# A nanobody against the helix and strand of prefoldin subunit alpha

The starting design was a 120-residue nanobody, modelled lying across a helical face and a neighboring strand of its target, prefoldin subunit alpha.

Target sequence: MSLGGGGQQQLQQLSQEIQAIEEEVEELEADVASLRQEQTEIEEAKEALDVLETGATVQVPLGGDAYVRAEVKDMDEVVVSLGGGYAAEQDSDAAASVLDEKKATIDGRIDDVQAEIADLSEEAEQLEQQAQQAQQQMMQQQMQAQQQPQDGEQ

Starting nanobody: QVQLQESGGGLVQAGGSLRLSCAASGSVSNITIMGWYRQAPGKQRELVAAIIGEDLLVYANSVKGRFTISRDNAANTVYLQMNSLKPEDTAVYYCNVRVRISYDGRAEYWGQGTQVTVSS

Co-folded model of the target and the binder:
């Protein structure tokens, strides 16, 4: 059974908009996962600061199961990236505090992305309701056209 | 909870070798550090070697070139291969495992310790 051309085109457009939103949400969810992984790496760095001592030997991975041995030069000179291409040289306790601040900044970024996901999901729900209403109205008009009274003897 | 089972200690002559092992069991899905510390009588416990995260290996200066830390991820077991042992290496060796239990939650576990004695 064929629906009217204008209604069918509207339903197709709404479906495409919903799909585009769902794809954007998937990308944003991947962004949240990446930010949480960054926080995990920050916590691992803090644990490393607790374990490392000046003069300790570390094996630094290069990839491909290859390593280079290095000696920790000075745990009073830990370099922490501050973002925007800046870095600060800090002792171990100060570096841990800076890392906590970076993690809190990432929390705020996660909250912002999750709020955007919520807004997009609400928009997709509204579009789904519009599509359902449009489909229901087209079916109702089609049913009314089939129920036209017959002028007959019966 | 994590349970640690240590083995491999003992008495050895200077220049000899020992291999310590520590198997972790229980809630081990998020181990962040596995390593070894040691404590000689009258001294503070000190780091010997650790694996941080997937593959950052750390060694105390006193053992570099002589000790090798390794891990079997499938068995959640960390090993310490100790070569060219010296009397100064005599200590109780403790396995240390750190686990992340939530975004900010962490737990630390210690083994019971295994004695290593190096005779001259």
């Amino acid at each position: 059974m064929s629906l009217g051309g204008g209604g069918q085109q509207q339903l197709q457009q709404l479906s495409q908009e919903i799909q585009a939103i769902e794809e954007e949400v998937e990308e944003l969810e991947a962004d949240v996962a990446s930010l949480r992984q960054e926080q995990t790496e920050i916590e691992e760095a803090k644990e490393a600061l607790d374990v490392l001592e000046t003069g300790a030997t570390v094996q630094v991975p290069l990839g491909g199961d290859a390593y280079v041995r290095a000696e920790v030069k000075d745990m009073d000179e830990v370099v922490v990236s501050l973002g925007g291409g800046y870095a600060a040289e800090q002792d171990s306790d100060a570096a841990a505090s800076v890392l906590d601040e970076k993690k809190a900044t990432i929390d705020g970024r996660i909250d912002d992305v999750q709020a955007e996901i919520a807004d997009l999901s609400e928009e997709a729900e509204q579009l789904e309701q519009q599509a359902q209403q449009a489909q229901q109205q087209m079916m109702q008009q089609q049913m009314q056209a089939q129920q036209q009274p017959q002028d007959g003897e019966q | 909870q994590v349970q640690l089972q240590e083995s491999g200690g003992g008495l050895v002559q200077a220049g000899g070798s020992l291999r310590l092992s520590c198997a972790a069991s229980g809630s081990v899905s998020n181990i962040t550090i596995m390593g070894w510390y040691r404590q000689a009588p009258g001294k503070q416990r000190e780091l010997v070697a650790a694996i941080i995260g997937e593959d950052l290996l750390v060694y105390a200066n006193s053992v570099k070139g002589r000790f090798t830390i390794s891990r079997d991820n499938a068995a959640n077991t960390v090993y310490l291969q100790m070569n060219s042992l010296k009397p100064e290496d005599t200590a109780v060796y403790y396995c240390n495992v750190r686990v992340r239990i939530s975004y900010d939650g962490r737990a630390e576990y210690w083994g019971q310790g295994t004695q290593v004695t190096v005779s001259s």

Residues are numbered sequentially along each chain, without an antibody numbering scheme. All structures and binding effects here were computed, and experiments might show something different.

In the binder's CDR2, Leu57 and Tyr59 made backbone hydrogen bonds with target Gln59 and Thr57, pairing the two chains like strands in a sheet. Binder Leu47, Ile52 and Val58 covered a hydrophobic patch formed by target Ala48, Val51, Leu52 and Val58. CDR3 faced an acidic helix, where binder Arg98 formed a salt bridge with target Asp50, and binder Arg106 with target Glu43 and Glu47.

Each round altered the best design so far, called the reference, and was judged against it.

## The acidic helix and the hydrophobic patch

Round 1 tried G53A in CDR2, and predicted binding was essentially unchanged. Glycine had only grazed target Glu44, and the added methyl group did no more. The starting design remained the reference.

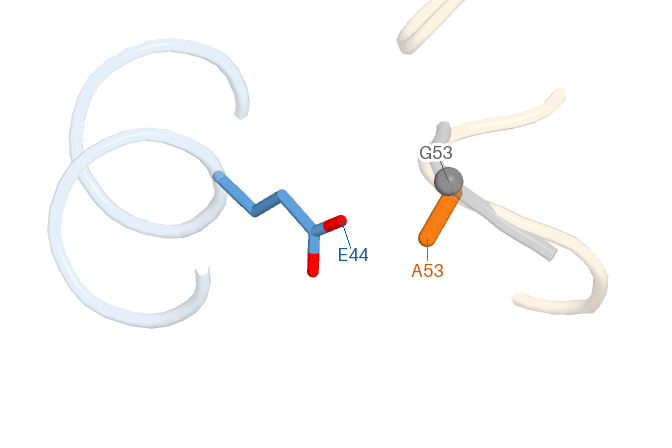
G53A beside target Glu44, with the old side chain in gray, the new one in orange and target residues in blue. Here and below, any dashes link polar atoms that lie close in one sampled model; the text goes by what most predictions agree on, which may be fewer bonds.

In round 2, I52K/R106S ranked about level with the reference and was set aside. The binder's new Lys52 lay against target Glu44 and Ala48, giving up isoleucine's contact with Val51, which binder Ile33 and Ala50 now touched. Ser106 only brushed the two target glutamates that arginine had bridged.

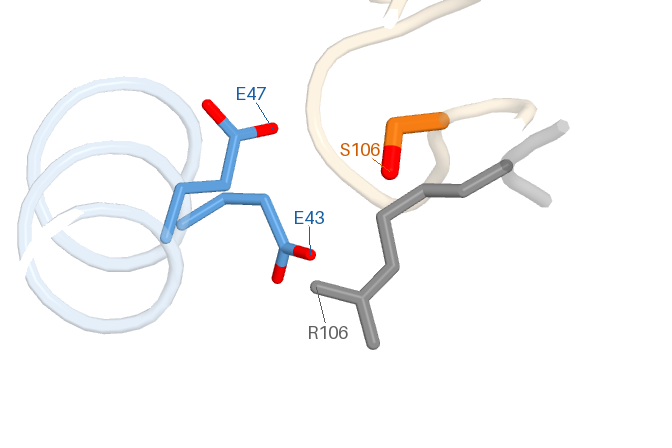
R106S with target Glu43 and Glu47.

L56I/R100L/D104S, in round 3, also had no clear predicted effect and was not kept. Binder position 56 stayed at the fringe of the target strand. In CDR3, Leu100 lost arginine's hydrogen bond to target Thr40 but rested on Thr40 and Glu43. Ser104 removed both a salt bridge with target Lys103 and a repulsion from Glu43, changes that may have offset each other.

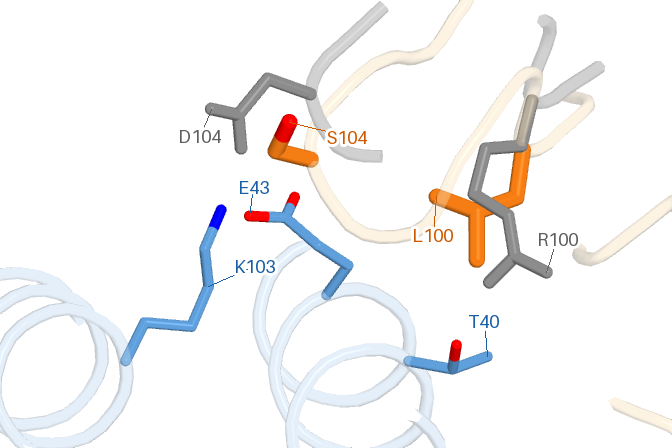
R100L and D104S near target Thr40, Glu43 and Lys103.

Round 4 took R106S alone, which was favored by the calculation and became the reference. Serine replaced two salt bridges with a hydrogen bond to target Glu47, while binder Ile33, Leu47 and Ile52 gained contacts around the hydrophobic patch. Arginine had also sat near the like-charged target Lys46, so a small, neutral side chain may have let the binder settle more comfortably. By inference, Lys52 had cancelled this benefit in round 2.

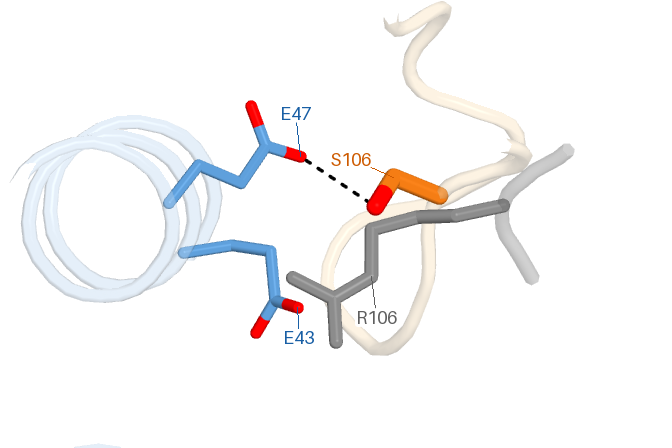
R106S next to target Glu43 and Glu47.

With I52L/G105P in round 5, predicted binding improved, and both substitutions were carried forward. Binder Leu52 still covered target Ala48 and Val51, though not target Leu52. Pro105 pressed against target Glu43, which glycine had hardly reached, and may have stiffened CDR3. Nearby, binder Arg100 gained a salt bridge to target Glu47 and Tyr103 a hydrogen bond involving the backbone with target Lys103, while Asp104 lost its bridge to that lysine. Neither substitution was tested alone, so the credit could not be divided.

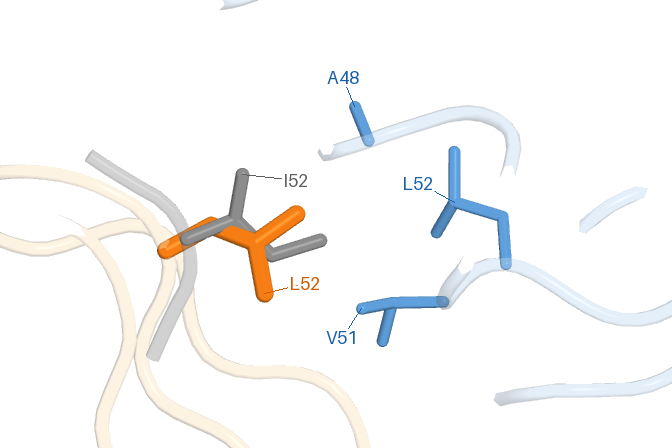
I52L against target Ala48, Val51 and Leu52.

Round 6 introduced G53N, and the ranking hardly moved. Asparagine came within reach of target Glu44 and Glu47, where glycine had no steady contact, but touched them only lightly. The reference kept its glycine.

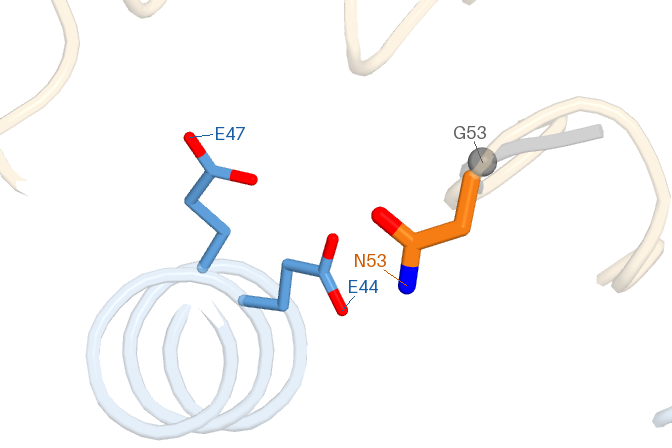
G53N near target Glu44 and Glu47.

## The strand pairing and the CDR3 loop

Round 7 combined D55Y/D104Y/S106T, which came out far behind in the prediction and was dropped. Binder Tyr55 lay on target Tyr67, whereas aspartate had lain on Pro61. Tyr104 remained peripheral, and Thr106 preserved the hydrogen bond to target Glu47. Binder Arg100 lost its bridge to Glu47, and Tyr59 its packing on target Gln59. The added bulk may have shifted the loops, but these contacts did not identify the cause of so large a loss.

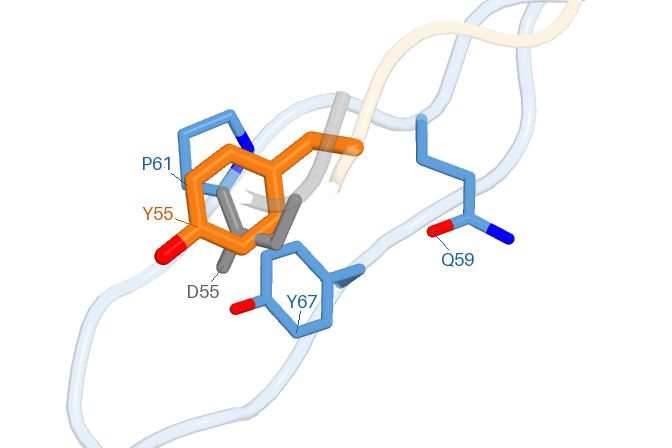
D55Y with target Gln59, Pro61 and Tyr67.

Y59N/R98M followed in round 8 and was strongly disfavored, so it too was discarded. Binder Asn59 held the backbone hydrogen bond to target Thr57 but lacked tyrosine's packing on Gln59. Met98 touched target Glu47 and, being uncharged, could not replace the salt bridge to Asp50. Binder Lys64 also came away from target Thr57. The lost bridge was a plausible cause, though the tyrosine could have mattered as well.

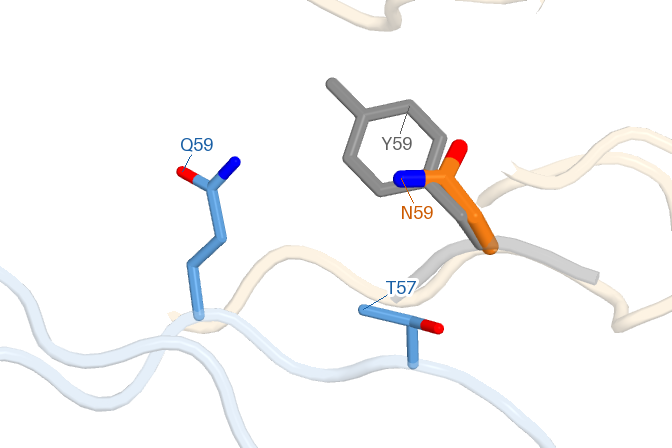
Y59N alongside target Thr57 and Gln59.

The predicted effect of T32D/L52M/Y103W in round 9 was negative, leaving the reference in place. Binder Met52 still covered the hydrophobic patch, and Trp103 reproduced tyrosine's contacts with target Arg36, Gln39 and Lys103. The clearest change was in CDR1, where Thr32 had hydrogen-bonded to target Glu47 and Asp32 now put a negative charge beside both Glu44 and Glu47. Repulsion was the likeliest explanation, although this substitution was not isolated.

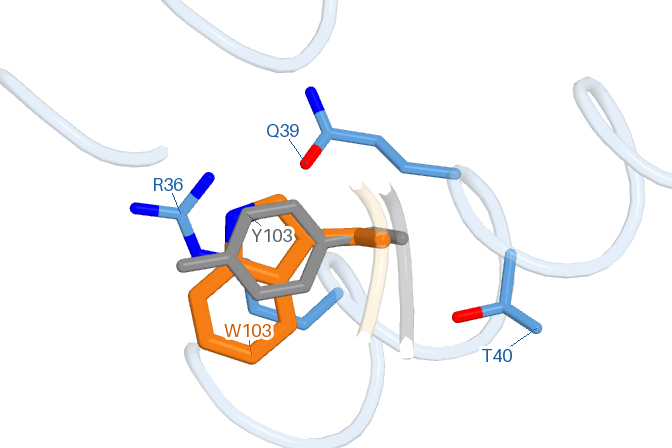
Y103W by target Arg36, Gln39 and Thr40.

Round 10 made the single substitution S102N, which left predicted binding about the same and was not adopted. Both side chains merely skimmed target Thr40, suggesting that this CDR3 position contributed little.

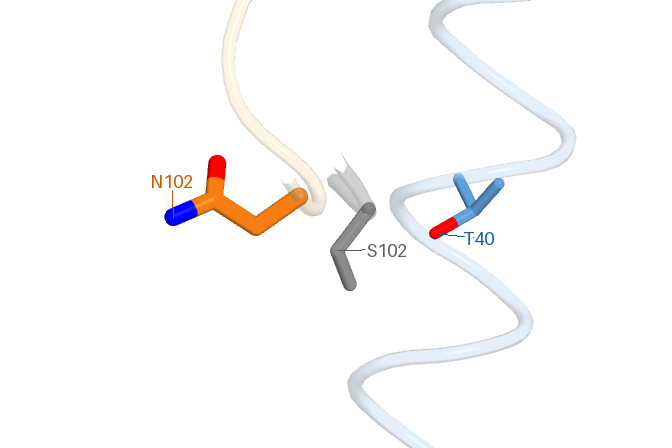
S102N near target Thr40.

In round 11, L56R/L57F/Y103G ranked far worse and was rejected. Binder Arg56 only grazed target Glu44, while Phe57 maintained leucine's backbone bond and packing with target Gln59. Gly103, with no side chain, gave up the packing on target Arg36 and Gln39, along with the hydrogen bond to Lys103. Binder Pro105 also left target Glu43. Removing the ring may have unseated this end of CDR3, though the CDR2 substitutions could have contributed.

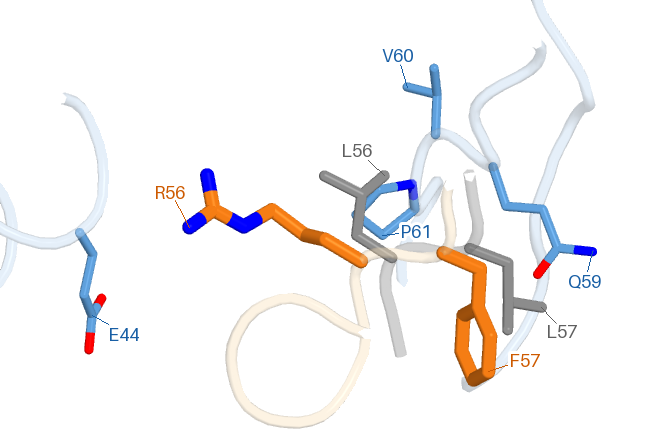
L56R and L57F with target Glu44, Gln59, Val60 and Pro61.

Round 12 tested R100L by itself, and the calculation had no clear preference, so arginine stayed. It had formed salt bridges with target Glu44 and Glu47, whereas leucine lay along Thr40, Glu43 and Glu44. Nonpolar packing apparently made up for the charge pairs, which are often worth less than they look when exposed to water.

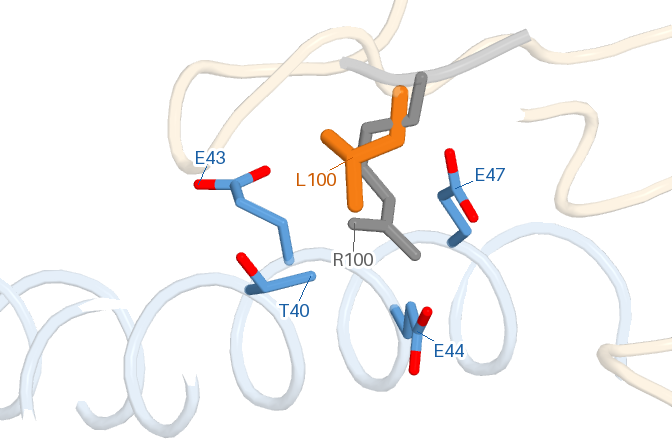
R100L among target Thr40, Glu43, Glu44 and Glu47.

For S102D/P105S in round 13, the predicted effect was again neutral, and the reference stood. Neither new residue made steady contact with the target. Proline's packing on target Glu43 disappeared, as did the hydrogen bond from binder Tyr103 to target Lys103, so neither seemed essential.

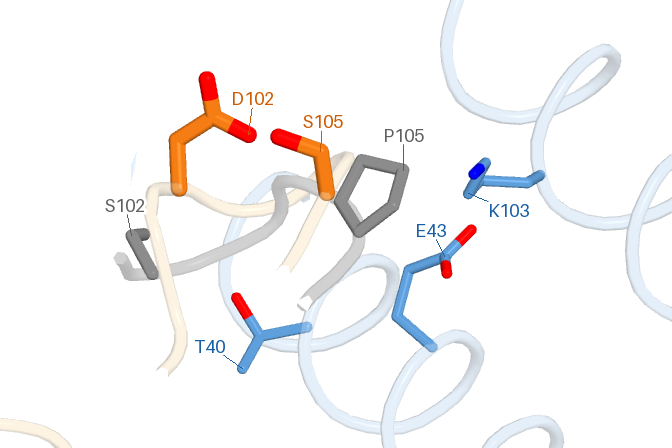
S102D and P105S near target Thr40, Glu43 and Lys103.

## CDR2 and its neighbors across the interface

Round 14 brought V28T/G53N/E54R, which came out ahead in the prediction and became the reference. Binder position 28 stayed clear of the target. Asn53 now packed on target Glu44 and hydrogen-bonded to Glu47, and Arg54 formed a salt bridge with Glu44, where the former glutamate had made no steady contact. Because G53N alone had been neutral, the charge reversal may have drawn the loop toward the acidic helix and brought asparagine into play. That remained an inference, as E54R was never tried separately.

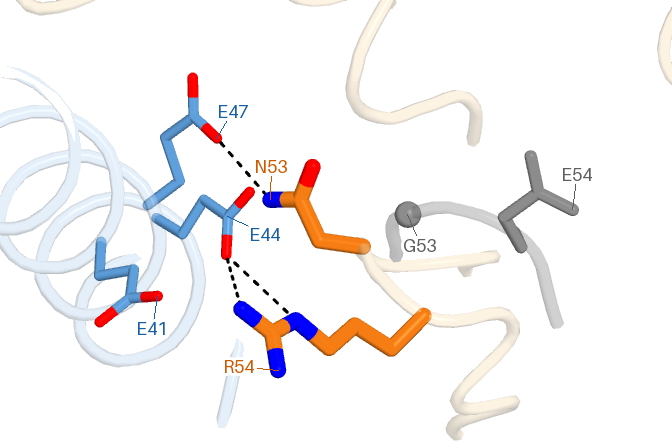
G53N and E54R facing target Glu41, Glu44 and Glu47.

V58N, in round 15, reduced predicted binding and was not retained. Binder Asn58 touched target Leu52 and Val58 just as valine had, but a polar amide probably paid a price for leaving water to sit against these hydrophobic side chains. The hydrogen bond from binder Ser106 to target Glu47 was also lost.

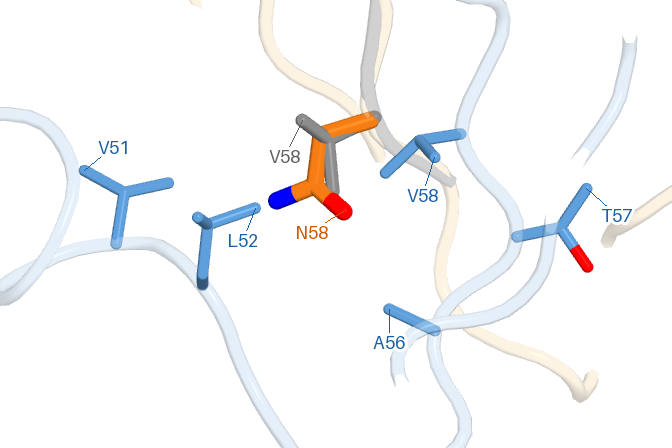
V58N with target Val51, Leu52, Ala56, Thr57 and Val58.

Round 16 tried Y59H/Y103T/S106R, and the calculation placed it far behind the reference. Binder His59 preserved the backbone bond to target Thr57, but Thr103 lost all of tyrosine's steady contacts. Arg106 exchanged serine's hydrogen bond to target Glu47 for a salt bridge with Asp50, on which binder Arg98 no longer packed. The loss was consistent with the earlier results for a ringless position 103 and for arginine at 106, without singling out either.

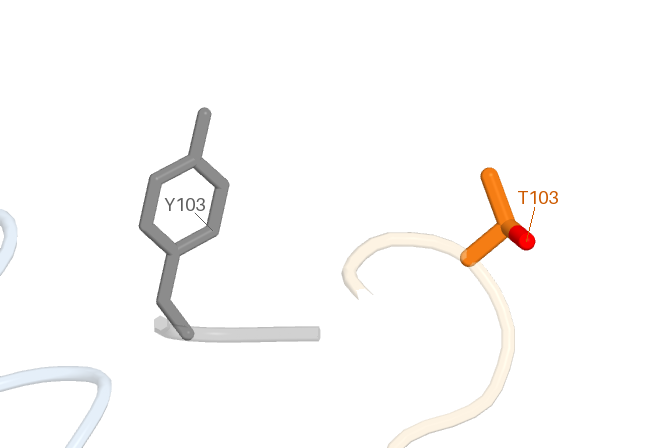
Y103T, with the old binder laid onto the new pose and no target residue close enough to be drawn.

## What this target wants from a binder

The best design was the one from round 14, carrying V28T/I52L/G53N/E54R/G105P/R106S. It ranked far better than the start in the prediction, with moderate confidence in its modelled interface.

Final nanobody: QVQLQESGGGLVQAGGSLRLSCAASGSTSNITIMGWYRQAPGKQRELVAAILNRDLLVYANSVKGRFTISRDNAANTVYLQMNSLKPEDTAVYYCNVRVRISYDPSAEYWGQGTQVTVSS

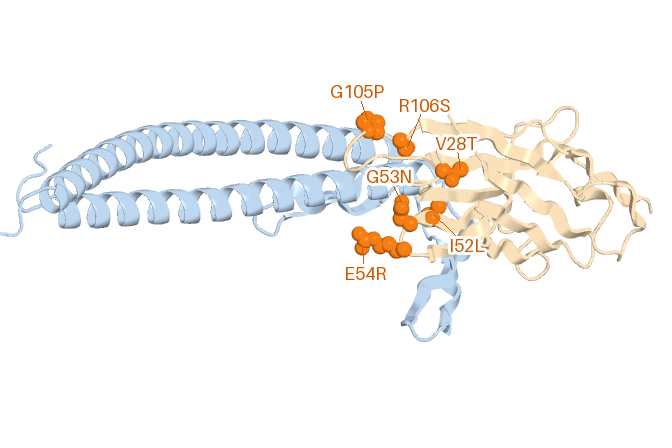
The final complex, with the target in pale blue, the binder in pale orange and side chains that differ from the start as orange spheres.

The predictions favored a binder that paired with the target strand through the backbone at positions 57 and 59, and covered the adjacent patch with hydrophobic side chains at 47, 52 and 58. Against the acidic helix, they favored neutral hydrogen-bonding groups around target Glu47, from binder Thr32, Asn53 and especially Ser106. The best design also had Arg54 facing target Glu44, Arg98 facing Asp50, and an aromatic ring at 103 against target Arg36 and Gln39, though the support for these came from combined substitutions. Binder position 100 accepted arginine or leucine, and 102 and 105 appeared tolerant.

The clearest things to avoid, according to the calculations, were a polar amide at binder position 58 and arginine at 106, despite its salt bridges. Less directly, they argued against lysine at 52, an acid at 32, losing the charge at 98 and shrinking the side chain at 103.